# Swapping residues in a minibinder against Ribonuclease 3

The target is Ribonuclease 3: MKGRSLNAEDRARLEAAIGYQFAEKERLDRALTHSSARSGRAINYQRLEFLGDRILGLCVAELLFQTFSDANEGELSVRLNQLVSAESCAKVADELSLHEFIRTGSDVKKITGKHMMNVRADVVESLIAAIYLDGGLEAARRFVLEHWTHRAASADGARRDAKTELQEWAHARFGVAPKYRTEDRSGPDHDPRFTVTVEVDGIDPETGVDRSKRGAEQVAAMKLLEREGVWQKRSAGN

The starting binder: DDDYDEDDEDFEEEFERFLDLLKRRMLENGDLDGDFPFDEDTLRFIRRFYRRFKRDGVDVEQQVKFMVVALR

Folding the sequences together gives this model.
């Protein structure tokens, strides 16, 4: 049986990792039980996930608002959506080693690795809700800031859509729009390969390759932005 | 027991420089009223986040920016 009830030693270790000691011990046990494990009570656990999602969004939005005082709503929204994603929540679950304690339904036991990402993310949201219900908003905020501040700092360099940014840059610098041309489509129909060239009047063109035409356009735009120094490719000197 | 290896000593030297940058930024912003040391709990908090910033390759300007907000 995976995800059994916590003994006192495991509870103390997990509460230390969380940075919060539950006054009502049942709240932690419930937060670690994914909604899939309680088919007759799934609504109650889904309500915890719902609440936790909203608290997470609030706390991260506050962090972004305070940190990026000059950012517009669109920039804040892009950062927020990335930071509150299932992938981000699953990474927090991994840092807390929650996989040792998460209880799931029998159907979920056949899911490995990446398929378990949504389960781990949902449990993190339920954990945030449990902290909130047990210790109030400030306790939940401390937990969120503890685990999201460095993620927000790492994601600060998160790039906007490459095609959109190239369009804005080309307009600002040269007064033109980028033009995309498909050079080649090869490979079998079930695994195609597109080569696309992007042209901006005034500079040399660039190419991108991907399994879809739109993907190849994004790669071409990304490579042009990196070549022109608009996007930083790596910390190593260009 | 806080025995350090060579990597821990390099970390501590860099961390002290980070603390200096952080204090300067907080003084400029009005977040500090005078030059005073962080207490032990605050230093542990800052050290924990600094280690994560380093692990994630966050540049120092962003490290300071986010740390100032986290300390409020």
């Amino acid at each position: 049986m995976k995800g059994r009830s916590l003994n006192a030693e495991d509870r103390a270790r997990l509460e230390a990792a969380i940075g919060y000691q539950f006054a009502e011990k049942e709240r932690l046990d419930r937060a670690l039980t994914h909604s899939s494990a309680r088919s007759g009570r799934a609504i109650n656990y889904q309500r915890l996930e719902f609440l936790g999602d909203r608290i997470l969004g609030l706390c991260v939005a506050e962090l972004l608002f305070q940190t990026f005082s000059d950012a517009n709503e669109g920039e804040l929204s892009v950062r927020l959506n990335q930071l509150v994603s299932a992938e981000s929540c699953a990474k927090v679950a991994d840092e807390l080693s929650l996989h040792e304690f998460i209880r799931t339904g029998s159907d979920v036991k056949k899911i490995t690795g990446k398929h378990m990402m949504n389960v781990r993310a949902d449990v993190v949201e339920s954990l945030i809700a449990a902290i909130y219900l047990d210790g109030g908003l400030e306790a939940a905020r401390r937990f969120v800031l503890e685990h999201w501040t460095h993620r927000a700092a790492s994601a600060d360099g998160a790039r906007r859509d490459a095609k959109t940014e190239l369009q804005e840059w080309a307009h600002a610098r040269f007064g033109v729009a980028p033009k995309y041309r498909t050079e080649d489509r090869s490979g079998p129909d079930h695994d195609p390969r597109f080569t696309v060239t992007v042209e901006v009047d005034g500079i040399d063109p660039e190419t991108g390759v991907d399994r879809s035409k739109r993907g190849a356009e994004q790669v071409a735009a990304m490579k042009l932005l990196e070549r022109e120094g608009v996007w930083q490719k790596r910390s190593a000197g260009n | 027991d806080d025995d350090y290896d060579e990597d821990d000593e390099d970390f501590e030297e860099e961390f002290e420089r980070f603390l200096d940058l952080l204090k300067r930024r907080m003084l400029e912003n009005g977040d500090l009223d005078g030059d005073f040391p962080f207490d032990e709990d605050t230093l542990r908090f800052i050290r924990r986040f600094y280690r994560r910033f380093k692990r994630d390759g966050v540049d120092v300007e962003q490290q300071v920016k986010f740390m100032v907000v986290a300390l409020r």

Every structure and binding outcome here comes from computed models of the complex, not from measurement.

## Arg52Lys

Problem: What would you expect if Arg52Lys were applied to the binder?

Solution: Expect stronger binding, probably. In binder helix 2, lysine keeps arginine's salt bridge and backbone hydrogen bond to target Glu146 and still rests against target His150. The gain may lie elsewhere: binder Phe49 and Phe66 now reach target Leu145 and Asp156, respectively. This mutant becomes the running best.

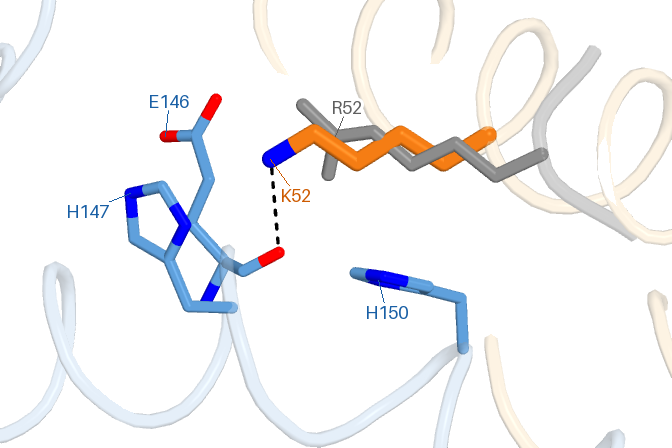
Arg52Lys, with the old side chain gray, the new one orange, and target Glu146, His147 and His150 blue. These views use one predicted model apiece and draw its polar contacts as dashes; some don't hold up in repeat predictions, and the text doesn't count them.

## Arg55Trp + Asp56Glu + Phe66Asn

Problem: If we introduce Arg55Trp + Asp56Glu + Phe66Asn, should the binder improve?

Solution: No, expect a steep decline. In the running best, binder Arg55 pairs with target Glu95, binder Asp56 makes little contact, and Phe66 in helix 3 covers a largely nonpolar target patch around Phe68, Ala152 and Ala153. The mutant cannot be placed reliably. Polar asparagine may suit that patch poorly, though no swap is isolated.

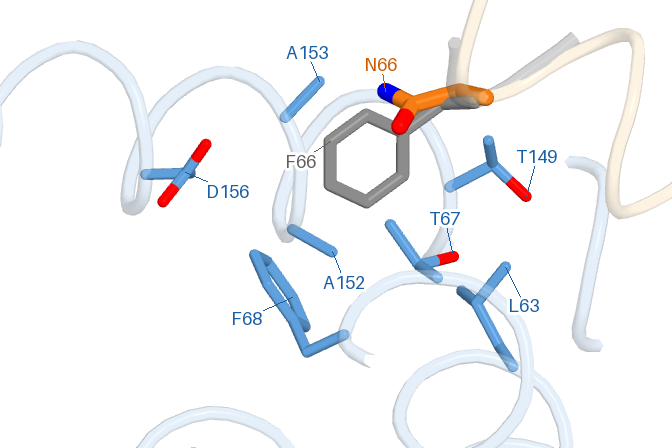
Phe66Asn, overlaid on the earlier pose, near target Phe68, Ala152 and Ala153.

## Phe66Trp

Problem: Does the Phe66Trp mutant outperform the running best?

Solution: No, it is predicted to underperform. Phenylalanine lies against target Thr67, Phe68 and Ala153, whereas tryptophan leaves the binding arrangement uncertain. The larger ring may be hard to accommodate in this version of the binder.

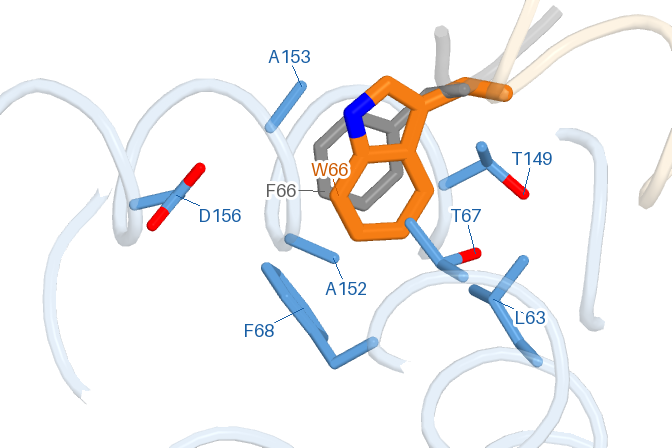
Phe66Trp beside target Thr67, Phe68 and Ala153.

## Phe45Leu + Lys52Gly + Phe66Val

Problem: With Phe45Leu + Lys52Gly + Phe66Val, is binding tightened or loosened?

Solution: Greatly loosened, by the look of the prediction. All three swaps shrink interface side chains: binder Phe45 touches target Arg142, Lys52 pairs with target Glu146, and Phe66 covers the nonpolar patch. No dependable complex emerges, perhaps because too much contact surface goes at once.

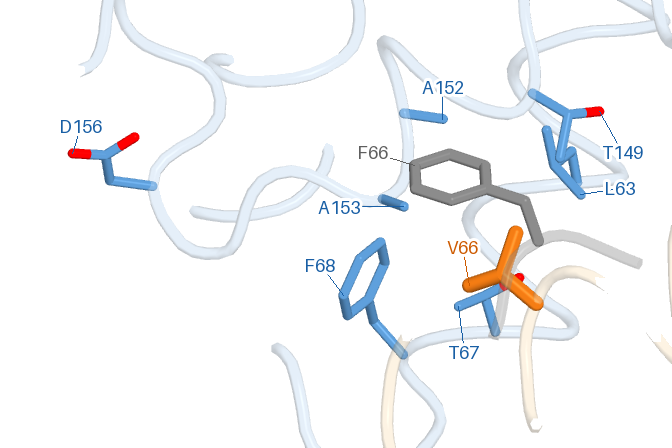
Phe66Val beside target Phe68, Thr149 and Ala153.

## Arg48Lys + Phe49Ile + Phe66Trp

Problem: Would Arg48Lys + Phe49Ile + Phe66Trp make a stronger or a weaker candidate?

Solution: Far stronger, the models suggest, and it becomes the running best. In helix 2, Lys48 keeps the salt bridge to target Glu146, and Ile49 still meets target Glu146 and Thr149. Trp66 covers the patch, gaining target Leu63 and losing Thr149, while binder Asp41 forms a salt bridge with target Arg142.

Since tryptophan alone is unfavorable, its effect seems to depend on its company. The smaller Ile49 might make room for it, but that is an inference.

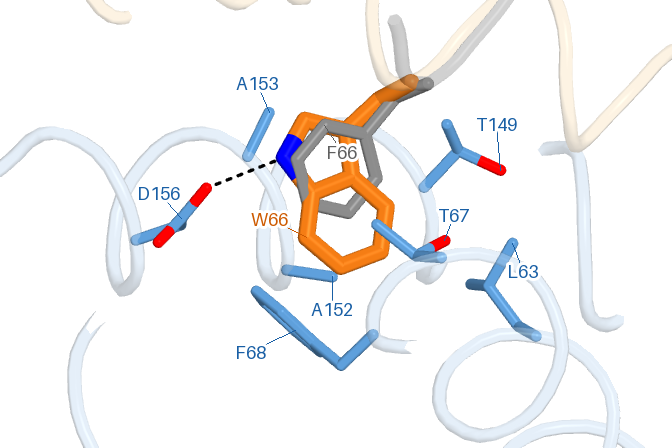
Phe66Trp beside target Leu63, Phe68 and Thr149.

## Phe53Lys

Problem: What would you expect from Phe53Lys?

Solution: Expect much weaker binding. Phe53, in binder helix 2, nestles against target Thr149, His150 and Ala153, and with lysine the binder finds no convincing placement. A flexible, charged chain is probably a poor substitute for a broad nonpolar ring here.

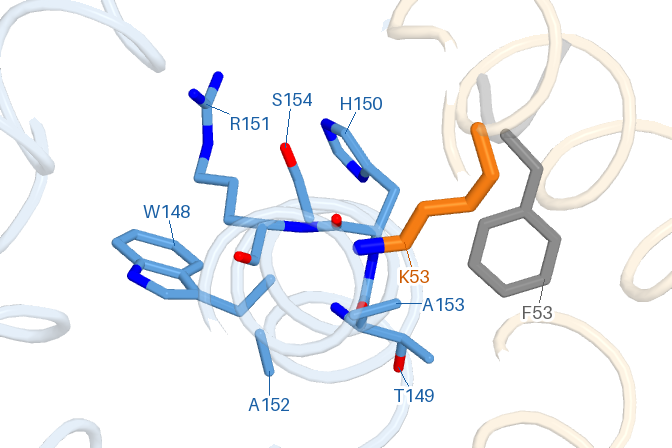
Phe53Lys, overlaid on the earlier pose, near target Thr149, His150 and Ala153.

## Lys52Arg + Trp66Phe

Problem: Should we expect Lys52Arg + Trp66Phe to improve the binder?

Solution: No, expect no meaningful change. Arg52 keeps the hydrogen bond to the backbone of target Glu146, and Phe66 retains tryptophan's contacts except target Leu63. Either ring seems to serve alongside binder Lys48 and Ile49, which points to that pair as important in the earlier gain. The running best stands.

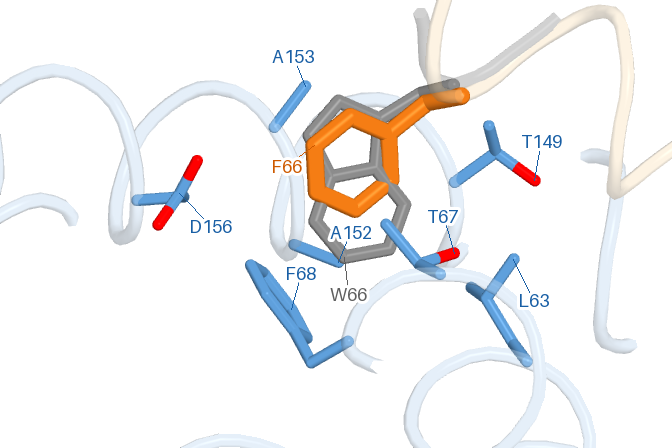
Trp66Phe beside target Leu63, Thr67 and Phe68.

## Glu61Ser

Problem: Does Glu61Ser outperform the running best?

Solution: No, they are predicted to perform alike, and the swap is not kept. Neither side chain at this helix 3 position holds a steady target contact. Binder Asp41 loses its salt bridge to target Arg142, apparently at little cost.

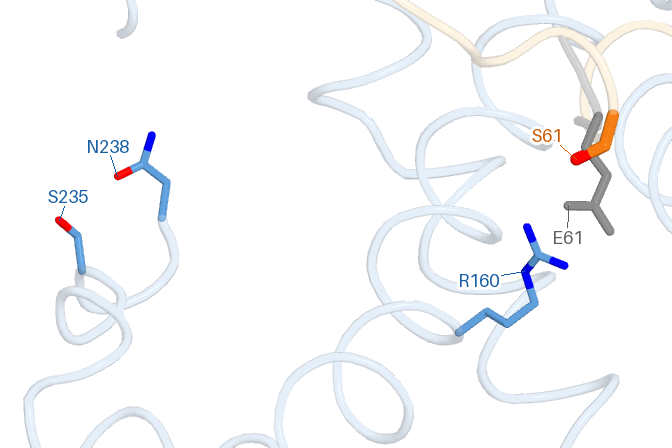
Glu61Ser with target Arg160, Ser235 and Asn238.

## Lys52Gly + Gln62Leu

Problem: Does Lys52Gly + Gln62Leu tighten or loosen binding?

Solution: It tightens it in the models, giving a new running best. Gly52 gives up hydrogen bonds to target Glu146 and His147. Leu62, in helix 3, loses glutamine's hydrogen bond to target Asp156 and only grazes the surface. These losses do not explain the gain. New hydrogen bonds from binder Lys48 to the backbone of target Ala17 and Ile18 may contribute, but neither swap can be credited alone.

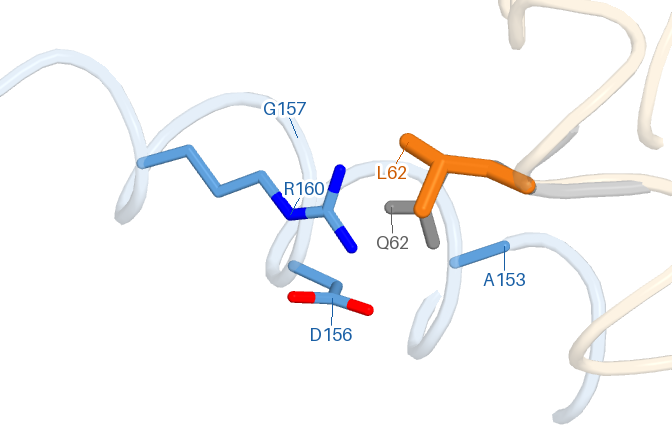
Gln62Leu beside target Ala153, Asp156, Gly157 and Arg160.

## Arg55Lys + Trp66Thr

Problem: Would Arg55Lys + Trp66Thr be a stronger or a weaker candidate?

Solution: Weaker, according to the prediction. Lys55 preserves the salt bridge with target Glu95, but Thr66 loses target Leu63, Phe68, Ala152 and Asp156. Binder Leu62 picks up target Phe68 and Ala153, seemingly too little to replace the ring.

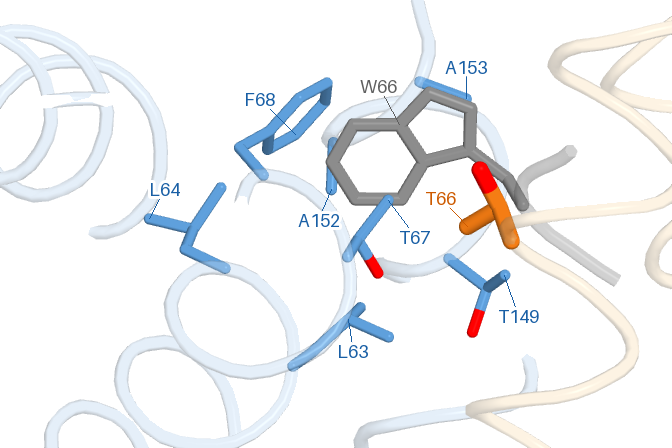
Trp66Thr beside target Leu63, Phe68 and Ala152.

## Arg72Gln

Problem: What would you expect if the binder carried Arg72Gln?

Solution: Expect roughly unchanged binding. The binder's last residue only brushes target Gln66 in either form, so its charge probably matters little. The swap is not carried forward.

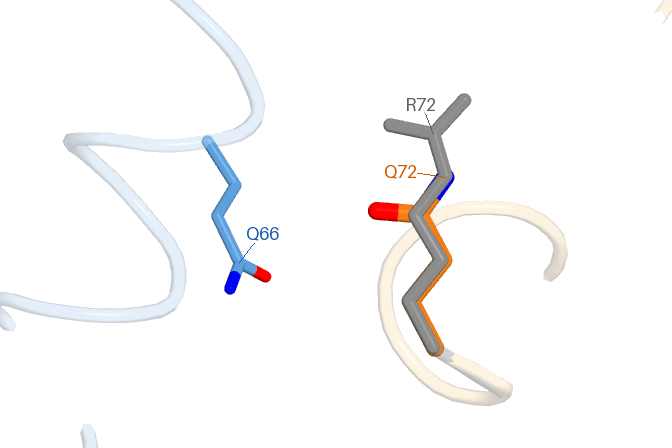
Arg72Gln beside target Gln66.

## Phe53Trp + Ala70Arg

Problem: If we introduce Phe53Trp + Ala70Arg, should binding improve?

Solution: No, expect a sharp decline. Binder Phe53 sits against target Thr149, His150 and Ala153, while Ala70 in helix 3 skims target Leu63, Leu145 and Thr149. The mutant has no trustworthy bound arrangement. Extra bulk at either site, or a charge beside the leucines, could be responsible.

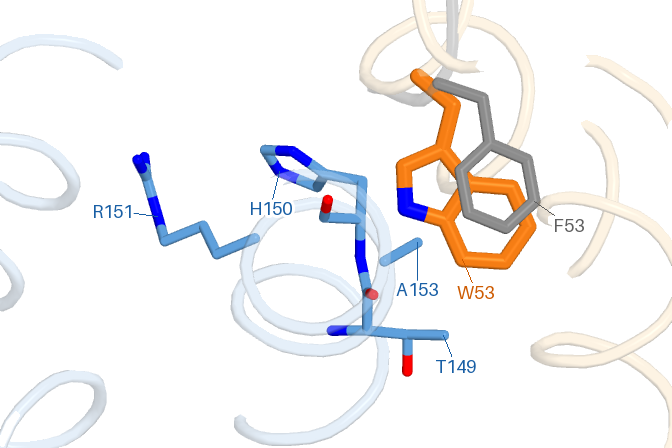
Phe53Trp, overlaid on the earlier pose, near target Thr149, His150 and Ala153.

## Phe53Val + Asp56His + Val69Ala

Problem: Does Phe53Val + Asp56His + Val69Ala outperform the running best?

Solution: No, it is predicted to fall far short. Val53 loses target Thr149 and Ala153, and Ala69 in helix 3 no longer reaches target Leu63. His56 keeps the hydrogen bond to target His150, so thinner nonpolar packing is the likelier cause, though the swaps are not separated.

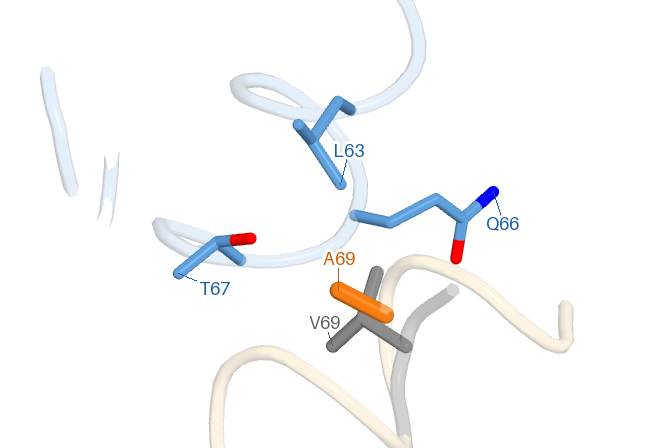
Val69Ala beside target Leu63, Gln66 and Thr67.

## Asp41Glu + Arg55Lys + Trp66Thr

Problem: With Asp41Glu + Arg55Lys + Trp66Thr, is binding tightened or loosened?

Solution: Loosened, as modelled. In helix 2, Glu41 keeps a backbone hydrogen bond to target Arg142 but loses the salt bridge, and Lys55 scarcely reaches target Glu95. Thr66 again covers less of the patch than tryptophan. Lengthening the acid at binder position 41 does not rescue the other two swaps.

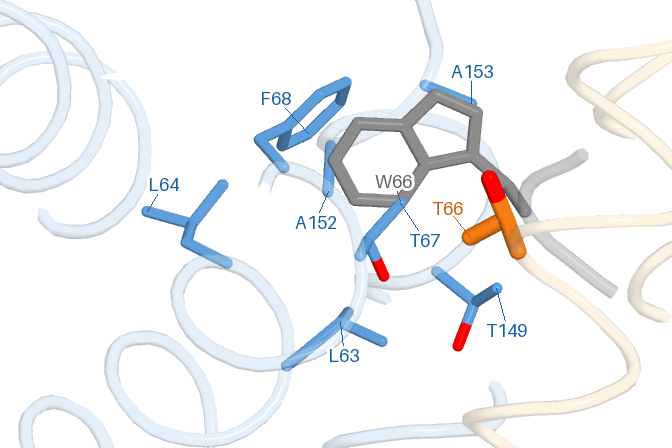
Trp66Thr beside target Thr67, Thr149 and Ala153.

## Lys48Arg + Trp66Val

Problem: Would Lys48Arg + Trp66Val make a stronger or a weaker candidate?

Solution: Weaker, the computation suggests. Arg48 still pairs with target Glu146 and bonds to the target backbone, now at Ala16 and Ala17. Val66 keeps target Leu63 and Thr67 but loses target Phe68, Ala152, Ala153 and Asp156. Valine is nonpolar, yet probably too small to span the patch.

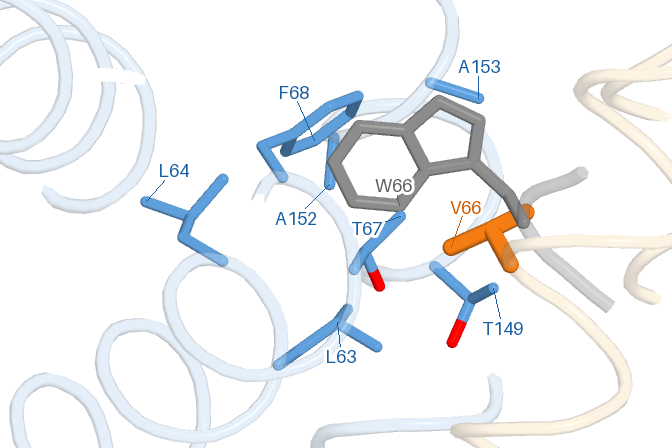
Trp66Val beside target Leu63, Thr67 and Phe68.

## The overall best

The best design comes from the Lys52Gly + Gln62Leu mutant and is predicted to bind far better than the starting binder. Its net swaps are Arg48Lys + Phe49Ile + Arg52Gly + Gln62Leu + Phe66Trp.

Its sequence: DDDYDEDDEDFEEEFERFLDLLKRRMLENGDLDGDFPFDEDTLRFIRKIYRGFKRDGVDVELQVKWMVVALR

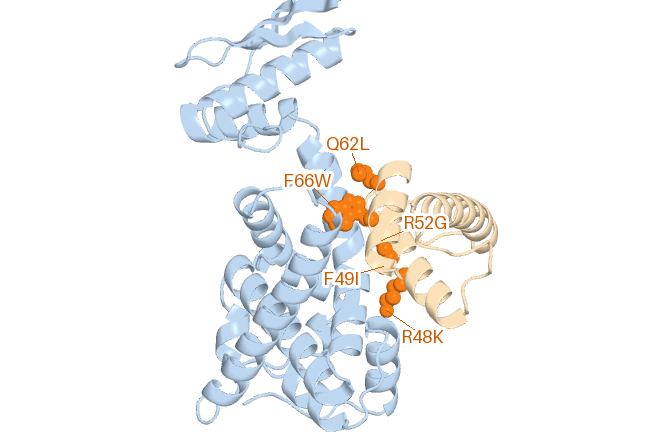
The final complex, with the target pale blue, the binder pale orange and side chains that differ from the start as orange spheres.

## What this target wants

The predictions favor aromatic rings at two binder positions: phenylalanine at 53, against target Thr149, His150 and Ala153, and phenylalanine or tryptophan at 66, over the patch around target Phe68. Tryptophan there fares well only alongside binder Lys48 and Ile49. Binder Phe45, Ile49 and Val69 extend the nonpolar face.

Around it, the favored models place a positive side chain at binder position 48 against target Glu146, with further salt bridges from binder Asp41 to target Arg142 and binder Arg55 to target Glu95. Binder position 52 can do without a side chain, at least together with Leu62, and the swaps at 61 and 72 make little difference.

The predictions disfavor lysine at 53, as well as every mutant with valine or tryptophan at 53 or a small side chain at 66, although those last swaps always come with others.